# Shaping a nanobody against a CDI immunity protein domain

The target is a CDI immunity protein domain-containing protein, and the sequence used may be a single domain of it. Its binding site is a largely hydrophobic surface of helices and strands, bordered by charged residues.

Target sequence: MYIEKKLNFRQFIFDASRGLGCVVSEGLEYVLDNDIDDPNEFDNVTFIIGGHESSTLRPQKFVELMQVVSDSYIREYPRDKEFINQSMNMLKKRYQHFNCGE

Starting nanobody: QVQLVESGGGLVQAGGSLRLSCTASGRTALILSMAWFRQAPGKERDRVSAILWVFGIAWYHDSVKGRFTISRDNAKNTVYLQMNSLKPEDTAVYYCAADNGFIIGNPDDYDYWGQGTQVTVSS

Structure prediction before any mutation:
């Protein structure tokens, strides 16, 4: 039964906190450090649209935008607050040194 | 619980330009993606352009790439479609759609829809 194709932000933020991007839909994905062969060479979050690299964000900018989405998600689904905050804290720690001492 | 209202459609001569607006209201905090679709008489609804709301990442159908630009104003909860170099083939009802997911999808993937705005491009 095809009941929900909606974005599962819980899963996306959890995976991102572990350095894993996702294939969001046909022709849309983003790539984080554990998606590449050598995570230590990670320098930018890459969005791939239509099978072509189309945009990059600095890791700290990605974290900032994910915090904005997380705040919005928690307002709509307060039962998930602890899970989302834990995942966001892990994501922040994962990239905290990137912009300060790359 | 999200309402979308389109504006900016109309009649224009080929080669002309129009700017469509779609303003979201209600529980807009969870809108993560928005798209423009269009439907000509006797045809299915086709995705014209899409944007991942928060990230500003955009997608364009090949038939409009280079002519149309999608953009957003997060503070106004508004997405725009700037349509330049319009052709008679662009004639359609244009619909704004939104979803609470990171998605660039088919019409069935979007939960919220506007009423549509007519764009007519004459020769």

All structures and binding outcomes here are computed, not measured. Numbering runs sequentially along each chain rather than by an antibody scheme. Mutations are always in the nanobody, and target residues are labelled as such. Each mutant is built on the best design so far, called the working design, and its mutations are kept only if it improves on that design.

## The CDR2 and CDR3 side chains

The first mutant combines Phe55 to Trp, Phe102 to Gln and Asp109 to Tyr. Phe55, in CDR2, sits among target Phe47, Leu57, Phe62, Leu65 and Met66. In CDR3, Phe102 rests on target Phe12 and Val24, while Asp109 grazes target Lys5. The result is a predicted loss of affinity, with no reliable pose. Trp may be too bulky for its pocket, or Gln too polar for its neighbours.

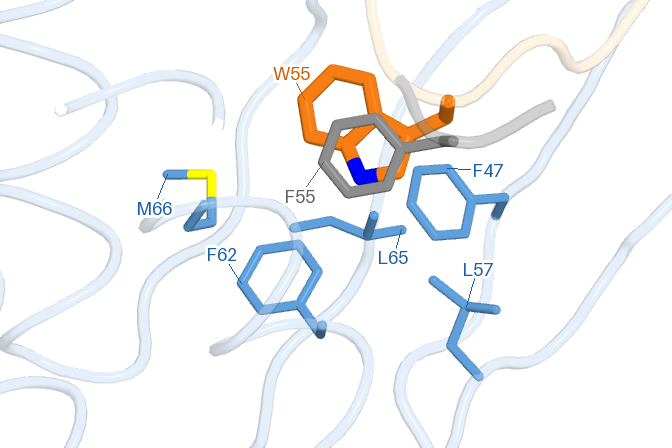
Phe55 to Trp among target Phe47, Leu57, Phe62, Leu65 and Met66, with the old side chain gray, the new one orange and target residues blue. Throughout, dashed lines are the polar contacts of just the one model drawn; the discussion ignores those that don't recur across predictions.

Next come Ala29 to Ser, Leu52 to Ser, Phe55 to Ile and Ile103 to Leu. Besides Phe55's pocket, these involve Ala29's backbone hydrogen bond to target Ser72, Leu52's contact with target Leu28 and Phe47, and Ile103's light touch near target Val24. Against the working design, the mutant loses on predicted affinity. Its placement is uncertain, plausibly because CDR2 gives up hydrophobic surface.

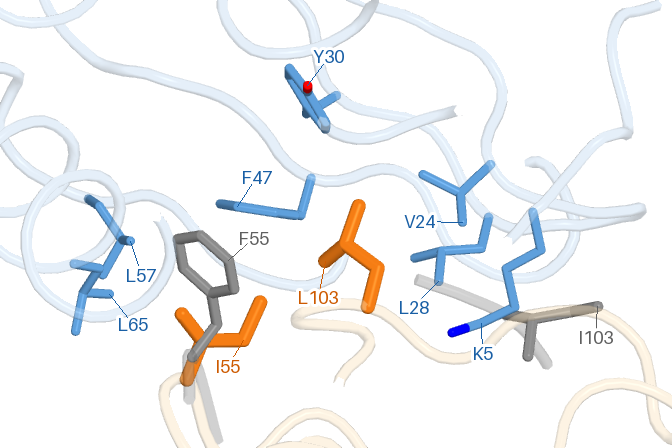
Phe55 to Ile and Ile103 to Leu, with target Val24, Leu28, Phe47 and Leu65.

Leu52 to Ile is tried with Asn100 to Arg, Gly101 to Lys and Asp111 to Ser. Leu52 meets target Leu28 and Phe47, and Gly101 has no steady partner. Asn100 brushes target Lys6, which forms a salt bridge with Asp111. The prediction is a regression, without a dependable pose. Adding positive charges near a lysine may be unfavorable.

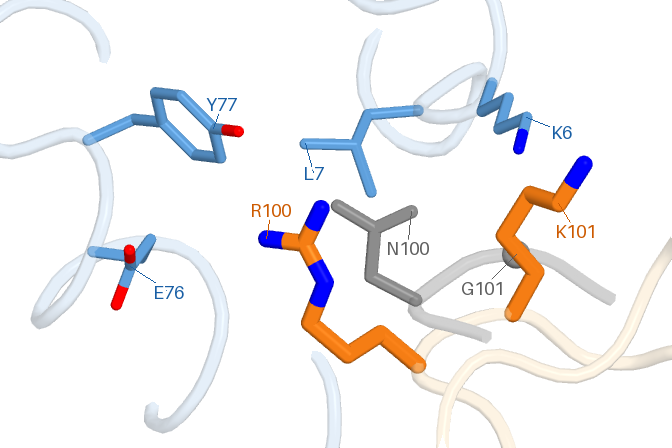
Asn100 to Arg and Gly101 to Lys, with target Lys6, Leu7, Glu76 and Tyr77.

## CDR1 and the base of CDR3

Leu30 to Phe accompanies Asp99 to Thr and Gly101 to Ser. Of the three, only Leu30 has a steady contact, with target Glu76. Introducing them keeps predicted affinity about the same. Phe30 adds target Arg75, while Thr99 and Ser101 skim target Lys6, contacts perhaps too peripheral to matter.

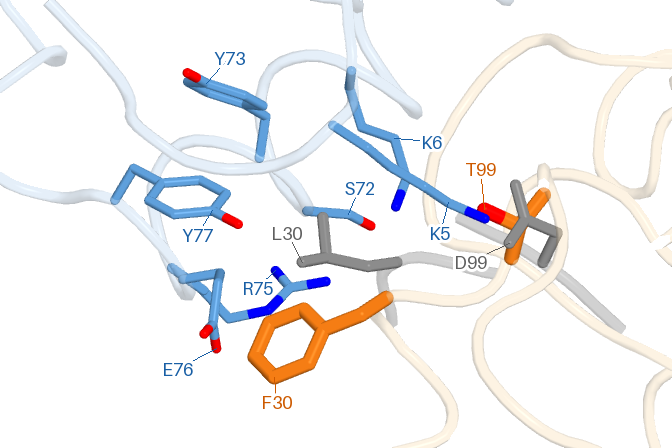
Leu30 to Phe and Asp99 to Thr, with target Lys5, Lys6, Arg75 and Glu76.

Leu32 to Val, Leu52 to Tyr and Phe102 to Tyr alter three hydrophobic contacts, with target Val69, Leu28/Phe47 and Phe12/Val24 respectively. Predicted affinity falls, and no pose is convincing. The tyrosines may crowd the interface or bury hydroxyls without partners.

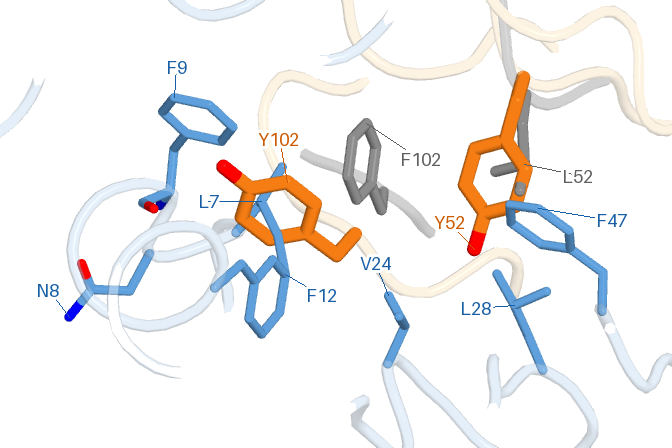
Phe102 to Tyr and Leu52 to Tyr, laid onto the earlier pose, with target Phe12, Val24, Leu28 and Phe47.

Another mutant carries Leu30 to Ile, Leu32 to Met and Phe102 to His, at residues touching target Glu76, Val69 and Phe12/Val24 respectively. It loses to the working design on predicted affinity and cannot be placed reliably. His keeps a ring, but may be too polar for this patch.

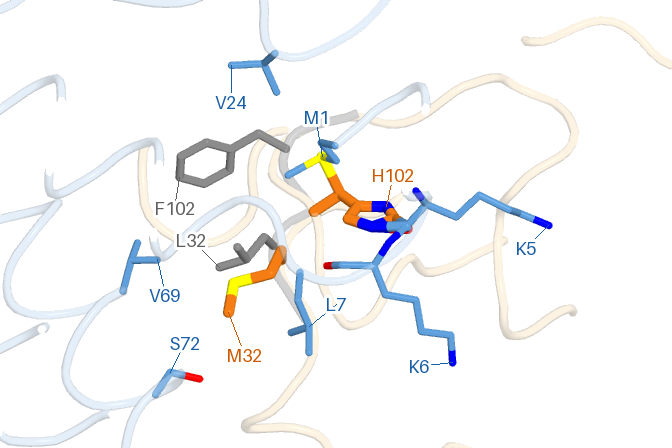
Phe102 to His and Leu32 to Met, with target Leu7, Val24, Val69 and Ser72.

Asp99 to Thr and Gly101 to Ser, at positions lacking steady contacts, return with Arg27 to Ser and Ala58 to Ser. Arg27 forms a salt bridge with target Glu76, and Ala58 grazes target Ile49. This is a predicted improvement and becomes the working design. The salt bridge and Ala29's hydrogen bond disappear, and Ser58, Thr99 and Ser101 make only faint contacts, so the interface does not explain the gain.

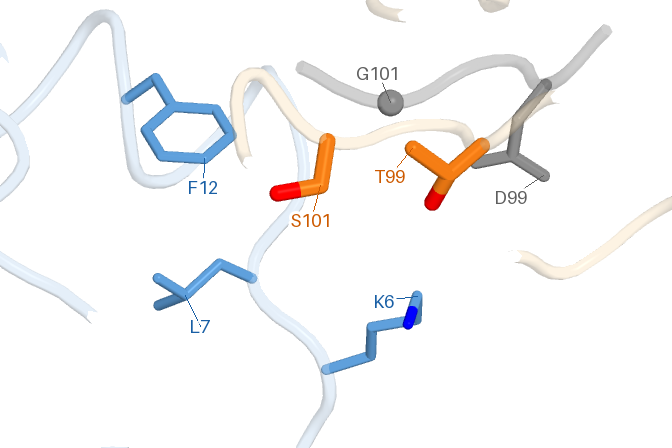
Gly101 to Ser and Asp99 to Thr, with target Lys6, Leu7 and Phe12.

## The target's strands and helices

Phe55 to Ile and Ile57 to Phe join Ser101 to Val and Asn106 to Tyr. Phe55 fills its pocket, Ile57 lies on target Phe47 and Ser55, Ser101 skims target Leu7 and Phe12, and Asn106 hydrogen-bonds to target Glu26. Introducing these mutations sharply lowers predicted affinity and leaves the pose unresolved. A ring at 57 apparently cannot make up for one removed at 55, though the other mutations may contribute.

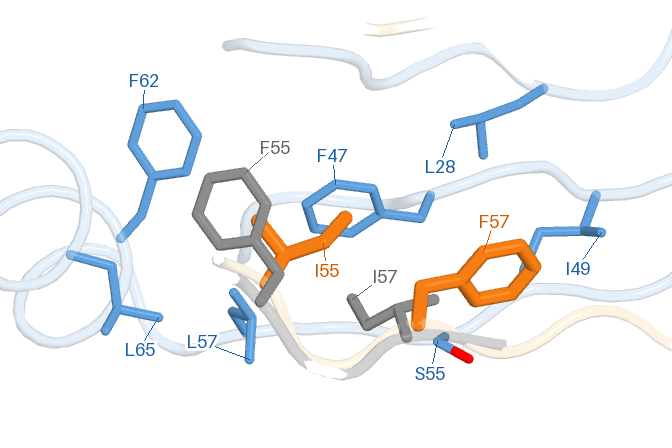
Phe55 to Ile and Ile57 to Phe, laid onto the earlier pose, with target Phe47, Ile49, Phe62 and Leu65.

Leu30 to Phe is paired with Ile103 to Thr. Leu30 now rests on target Tyr73, Glu76 and Tyr77, and Ile103 on target Val24. The pair gives a predicted loss. Phe30 lies against target Ser72 and Arg75, without either tyrosine, and Thr103 only brushes target Val24, suggesting poorer packing in this pose.

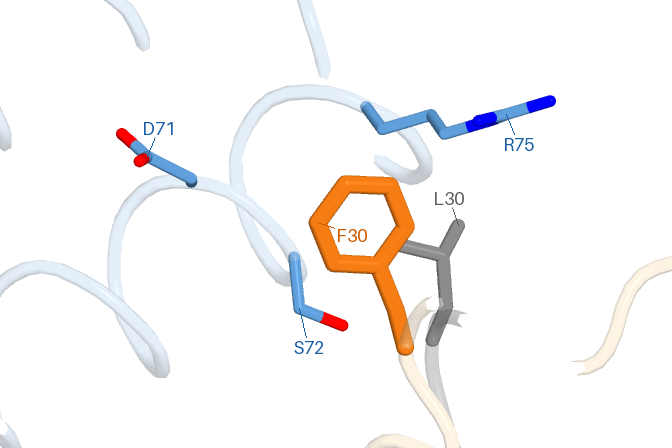
Leu30 to Phe, with the old binder laid onto the new pose, beside target Asp71, Ser72 and Arg75.

Ser58 to Ala, Asn100 to Phe and Phe102 to Val follow. Ser58 grazes target Ile49, Asn100 has no steady partner, and Phe102 contacts target Phe12 and Met66. The mutant loses heavily on predicted affinity, with no trustworthy pose. Val is hydrophobic, but probably too short to replace the ring.

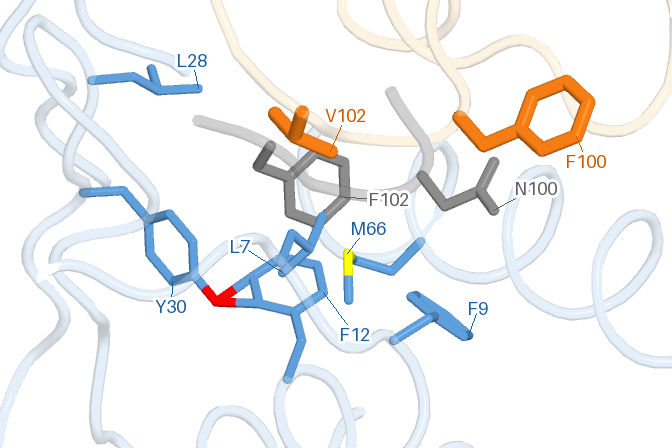
Phe102 to Val and Asn100 to Phe, with target Phe12, Leu28, Tyr30 and Met66.

Ile57 to Val and Gly105 to Thr change residues that lie on target Phe47 and Ser55 and skim target Glu26, respectively. The prediction is essentially no change. Val57 keeps only target Phe47, while Thr105 meets target Glu26 and hydrogen-bonds to the backbone of target Gly27. A small loss and a small gain may cancel.

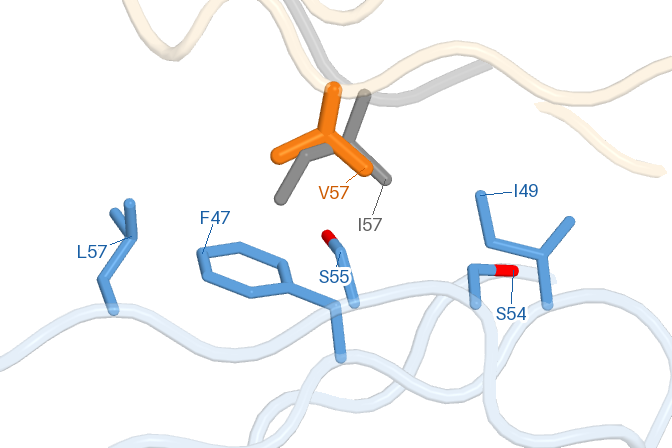
Ile57 to Val, with target Phe47, Ile49 and Ser55.

Ser27 to Arg, Leu32 to Phe and Asn100 to Asp come next. Only Leu32 has a steady partner, target Val69. Introducing them lowers predicted affinity. Yet Arg27 regains its salt bridge, Phe32 keeps target Val69, and Ala29 and Phe102 add contacts, leaving the loss unexplained.

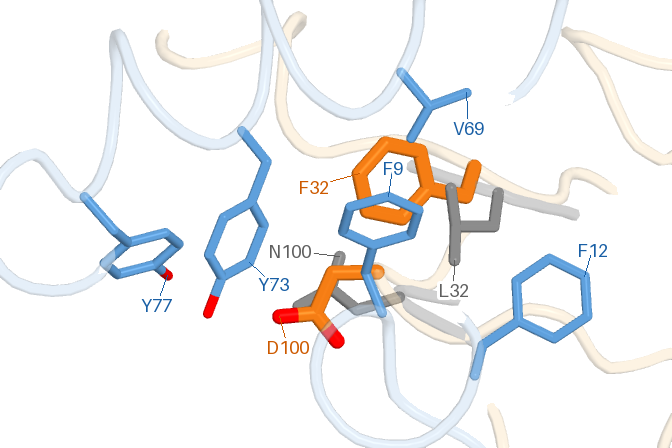
Leu32 to Phe and Asn100 to Asp, with target Phe9, Phe12, Val69 and Tyr73.

Ala29 to Pro, Leu30 to Phe, Leu52 to Val and Asp109 to Leu are combined. Ala29 skims target Ser72 and Glu76, Leu30 lies on target Tyr73, Glu76 and Tyr77, Leu52 meets target Leu28 and Phe47, and Asp109 brushes target Lys6. The result is a predicted gain and a new working design. Phe30 keeps Leu30's partners and adds target Phe9, Val69 and Ser72. Val52 retains target Leu28, which Phe55 and Ile57 now reach too, and Leu109 rests on target Lys6. Since Phe30 brought no gain earlier, Pro29's stiffness or Val52's smaller size may help it settle.

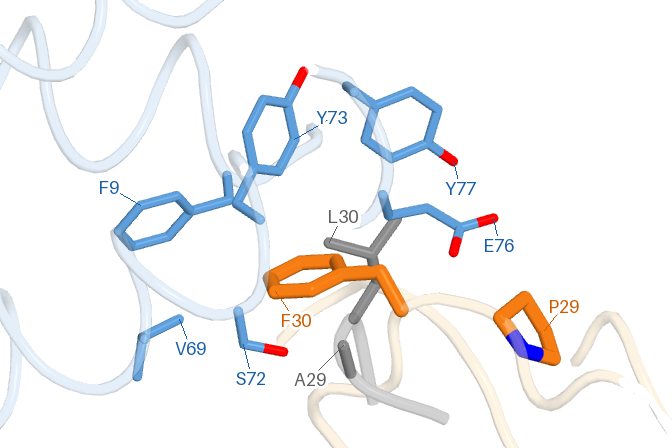
Leu30 to Phe and Ala29 to Pro, with target Phe9, Val69, Tyr73, Glu76 and Tyr77.

## Around target Glu26 and Ile49

Ser27 to Arg and Ile103 to Thr return with Asp111 to Leu. Ser27 has no steady partner, Ile103 rests on target Val24, and Asp111 pairs with target Lys6. The mutant wins on predicted affinity and becomes the working design. Arg27 bridges to target Glu76 and Thr103 hydrogen-bonds to the backbone of target Glu26, while contacts with target Lys6 are lost. Both returning mutations appeared in losing mutants, so their value probably depends on context.

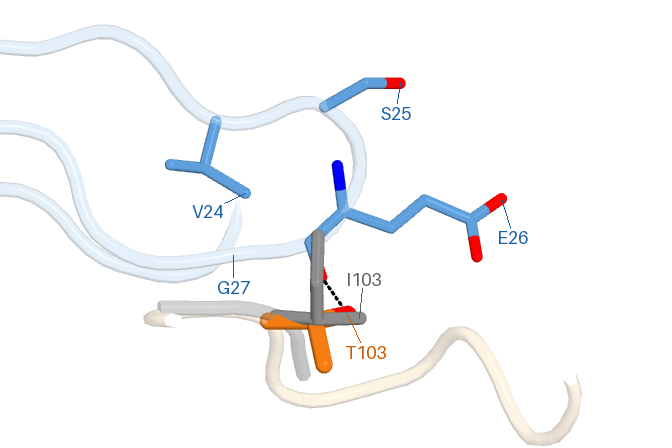
Ile103 to Thr, with target Val24, Ser25, Glu26 and Gly27.

Phe55 to Met, Phe102 to Ile, Ile104 to Asn and Gly105 to Pro are tried together. Both phenylalanines sit in hydrophobic patches, and Ile104 touches target Gly27 and Ile49. Backbone hydrogen bonds join Phe102 to target Leu28, and Ile104 and Gly105 to target Glu26. The prediction is a steep regression, with no reliable pose. Both rings are gone, and Pro, lacking an amide hydrogen, may disrupt the backbone pairing.

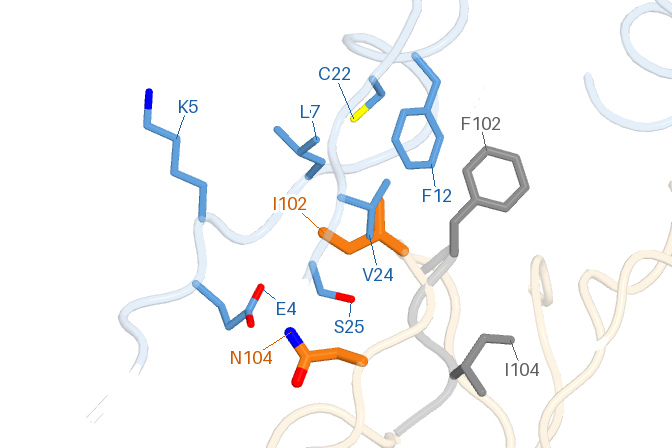
Phe102 to Ile and Ile104 to Asn, with target Phe12, Cys22, Val24 and Ser25.

Pro29 to Arg, Ile57 to Met, Asn100 to Phe and Leu109 to Ile follow. Ile57 contacts target Leu28, Phe47 and Ile49, while the others only graze target Glu76, Leu7 or Tyr77. Introducing them greatly lowers predicted affinity. Without a credible pose the cause is unclear, though greater flexibility at 29 and 57 could contribute.

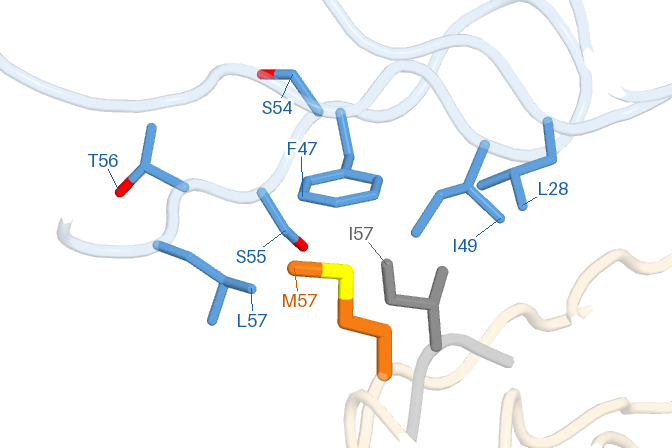
Ile57 to Met, with target Leu28, Phe47 and Ile49.

Ile57 to Gly and Asn106 to Gly remove one side chain from target Leu28, Phe47 and Ile49 and another that skims target Glu26. The predicted loss is large. Gly57 only brushes target Ile49, and Leu32 and Phe102 also lose contacts, suggesting that a gap at 57 unsettles the wider interface.

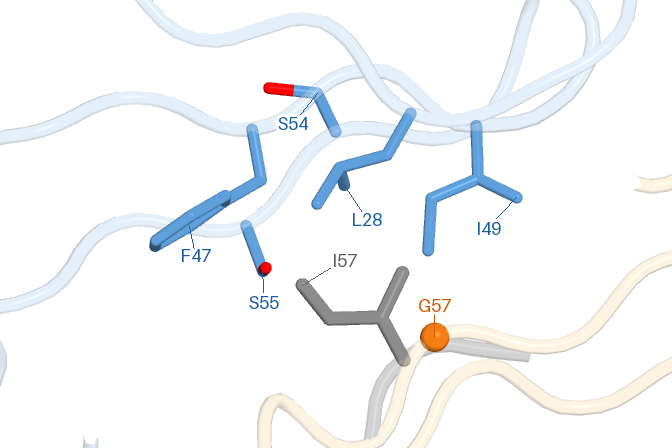
Ile57 to Gly, with target Leu28, Phe47, Ile49 and Ser55.

Phe30 to Trp, Phe102 to Asp and Ile104 to Leu alter residues lying on the target's Tyr73 helix, its Phe12 patch and its Ile49, respectively. The mutant loses badly on predicted affinity and has no dependable pose. Burying a charge at 102 is a likely cost, and Trp30 may be oversized.

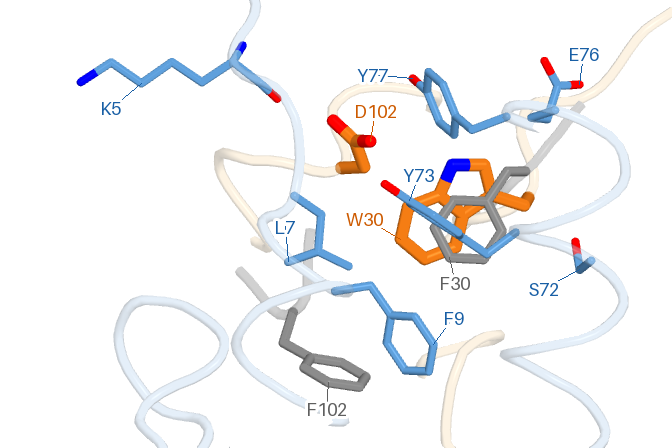
Phe30 to Trp and Phe102 to Asp, with target Leu7, Phe9, Tyr73 and Tyr77.

Ile57 to Leu is paired with Gly105 to Phe. Ile57 contacts target Leu28, Phe47 and Ile49, and Gly105 bonds backbone to backbone with target Glu26. This is a predicted improvement, and both mutations are kept. Leu57 retains target Leu28 and Phe47. Phe105 preserves the hydrogen bond and covers target Glu26, Ile49 and Gly50. That added surface may explain the gain, although neither mutation is tested alone.

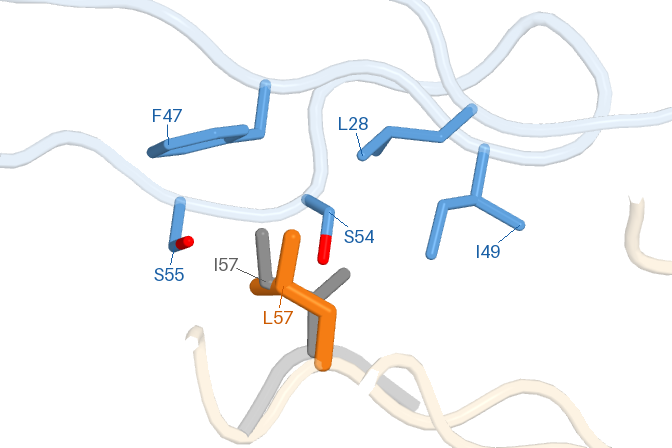
Ile57 to Leu, with target Leu28, Phe47 and Ile49.

## The whole interface

This mutant is the best overall, with a confidently modelled interface and far better predicted affinity than the starting nanobody.

Final sequence: QVQLVESGGGLVQAGGSLRLSCTASGRTPFILSMAWFRQAPGKERDRVSAIVWVFGLSWYHDSVKGRFTISRDNAKNTVYLQMNSLKPEDTAVYYCAATNSFTIFNPDLYLYWGQGTQVTVSS

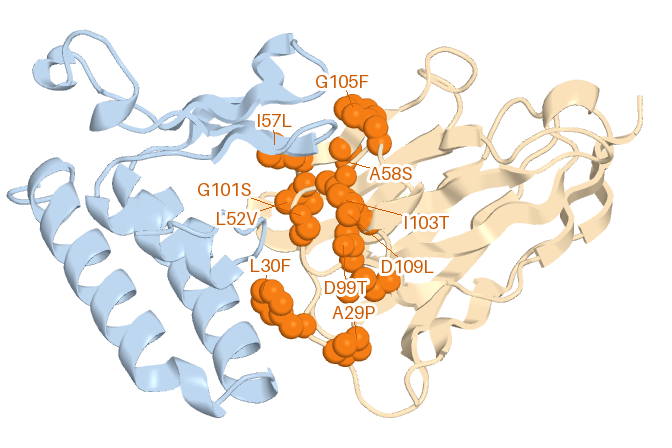
The final complex, with the target pale blue, the nanobody pale orange and side chains that differ from the start as orange spheres.

The predictions favor three phenylalanine anchors on the nanobody: Phe55 in the pocket around target Phe47, Phe62 and Leu65, Phe102 against target Phe12, Val24, Leu28 and Tyr30, and Phe30, with Pro29 beside it, among target Phe9, Tyr73 and Tyr77. Every mutant replacing Phe55 or Phe102 fares worse, although each carries other mutations too.

Around these, the predictions favor aliphatic residues at nanobody positions 32, 52 and 57, with Leu, Val and Leu in the best design. They also favor a CDR3 that hydrogen-bonds to the backbone of target Glu26 and Leu28, with Thr103, Ile104 and Phe105 along that edge. Arg27's salt bridge and Asp111's appear negotiable. On the same predicted evidence, avoid polar, smaller or bulkier replacements for the anchors, glycine at 57 and proline at 105, and be wary of replacing Asn100.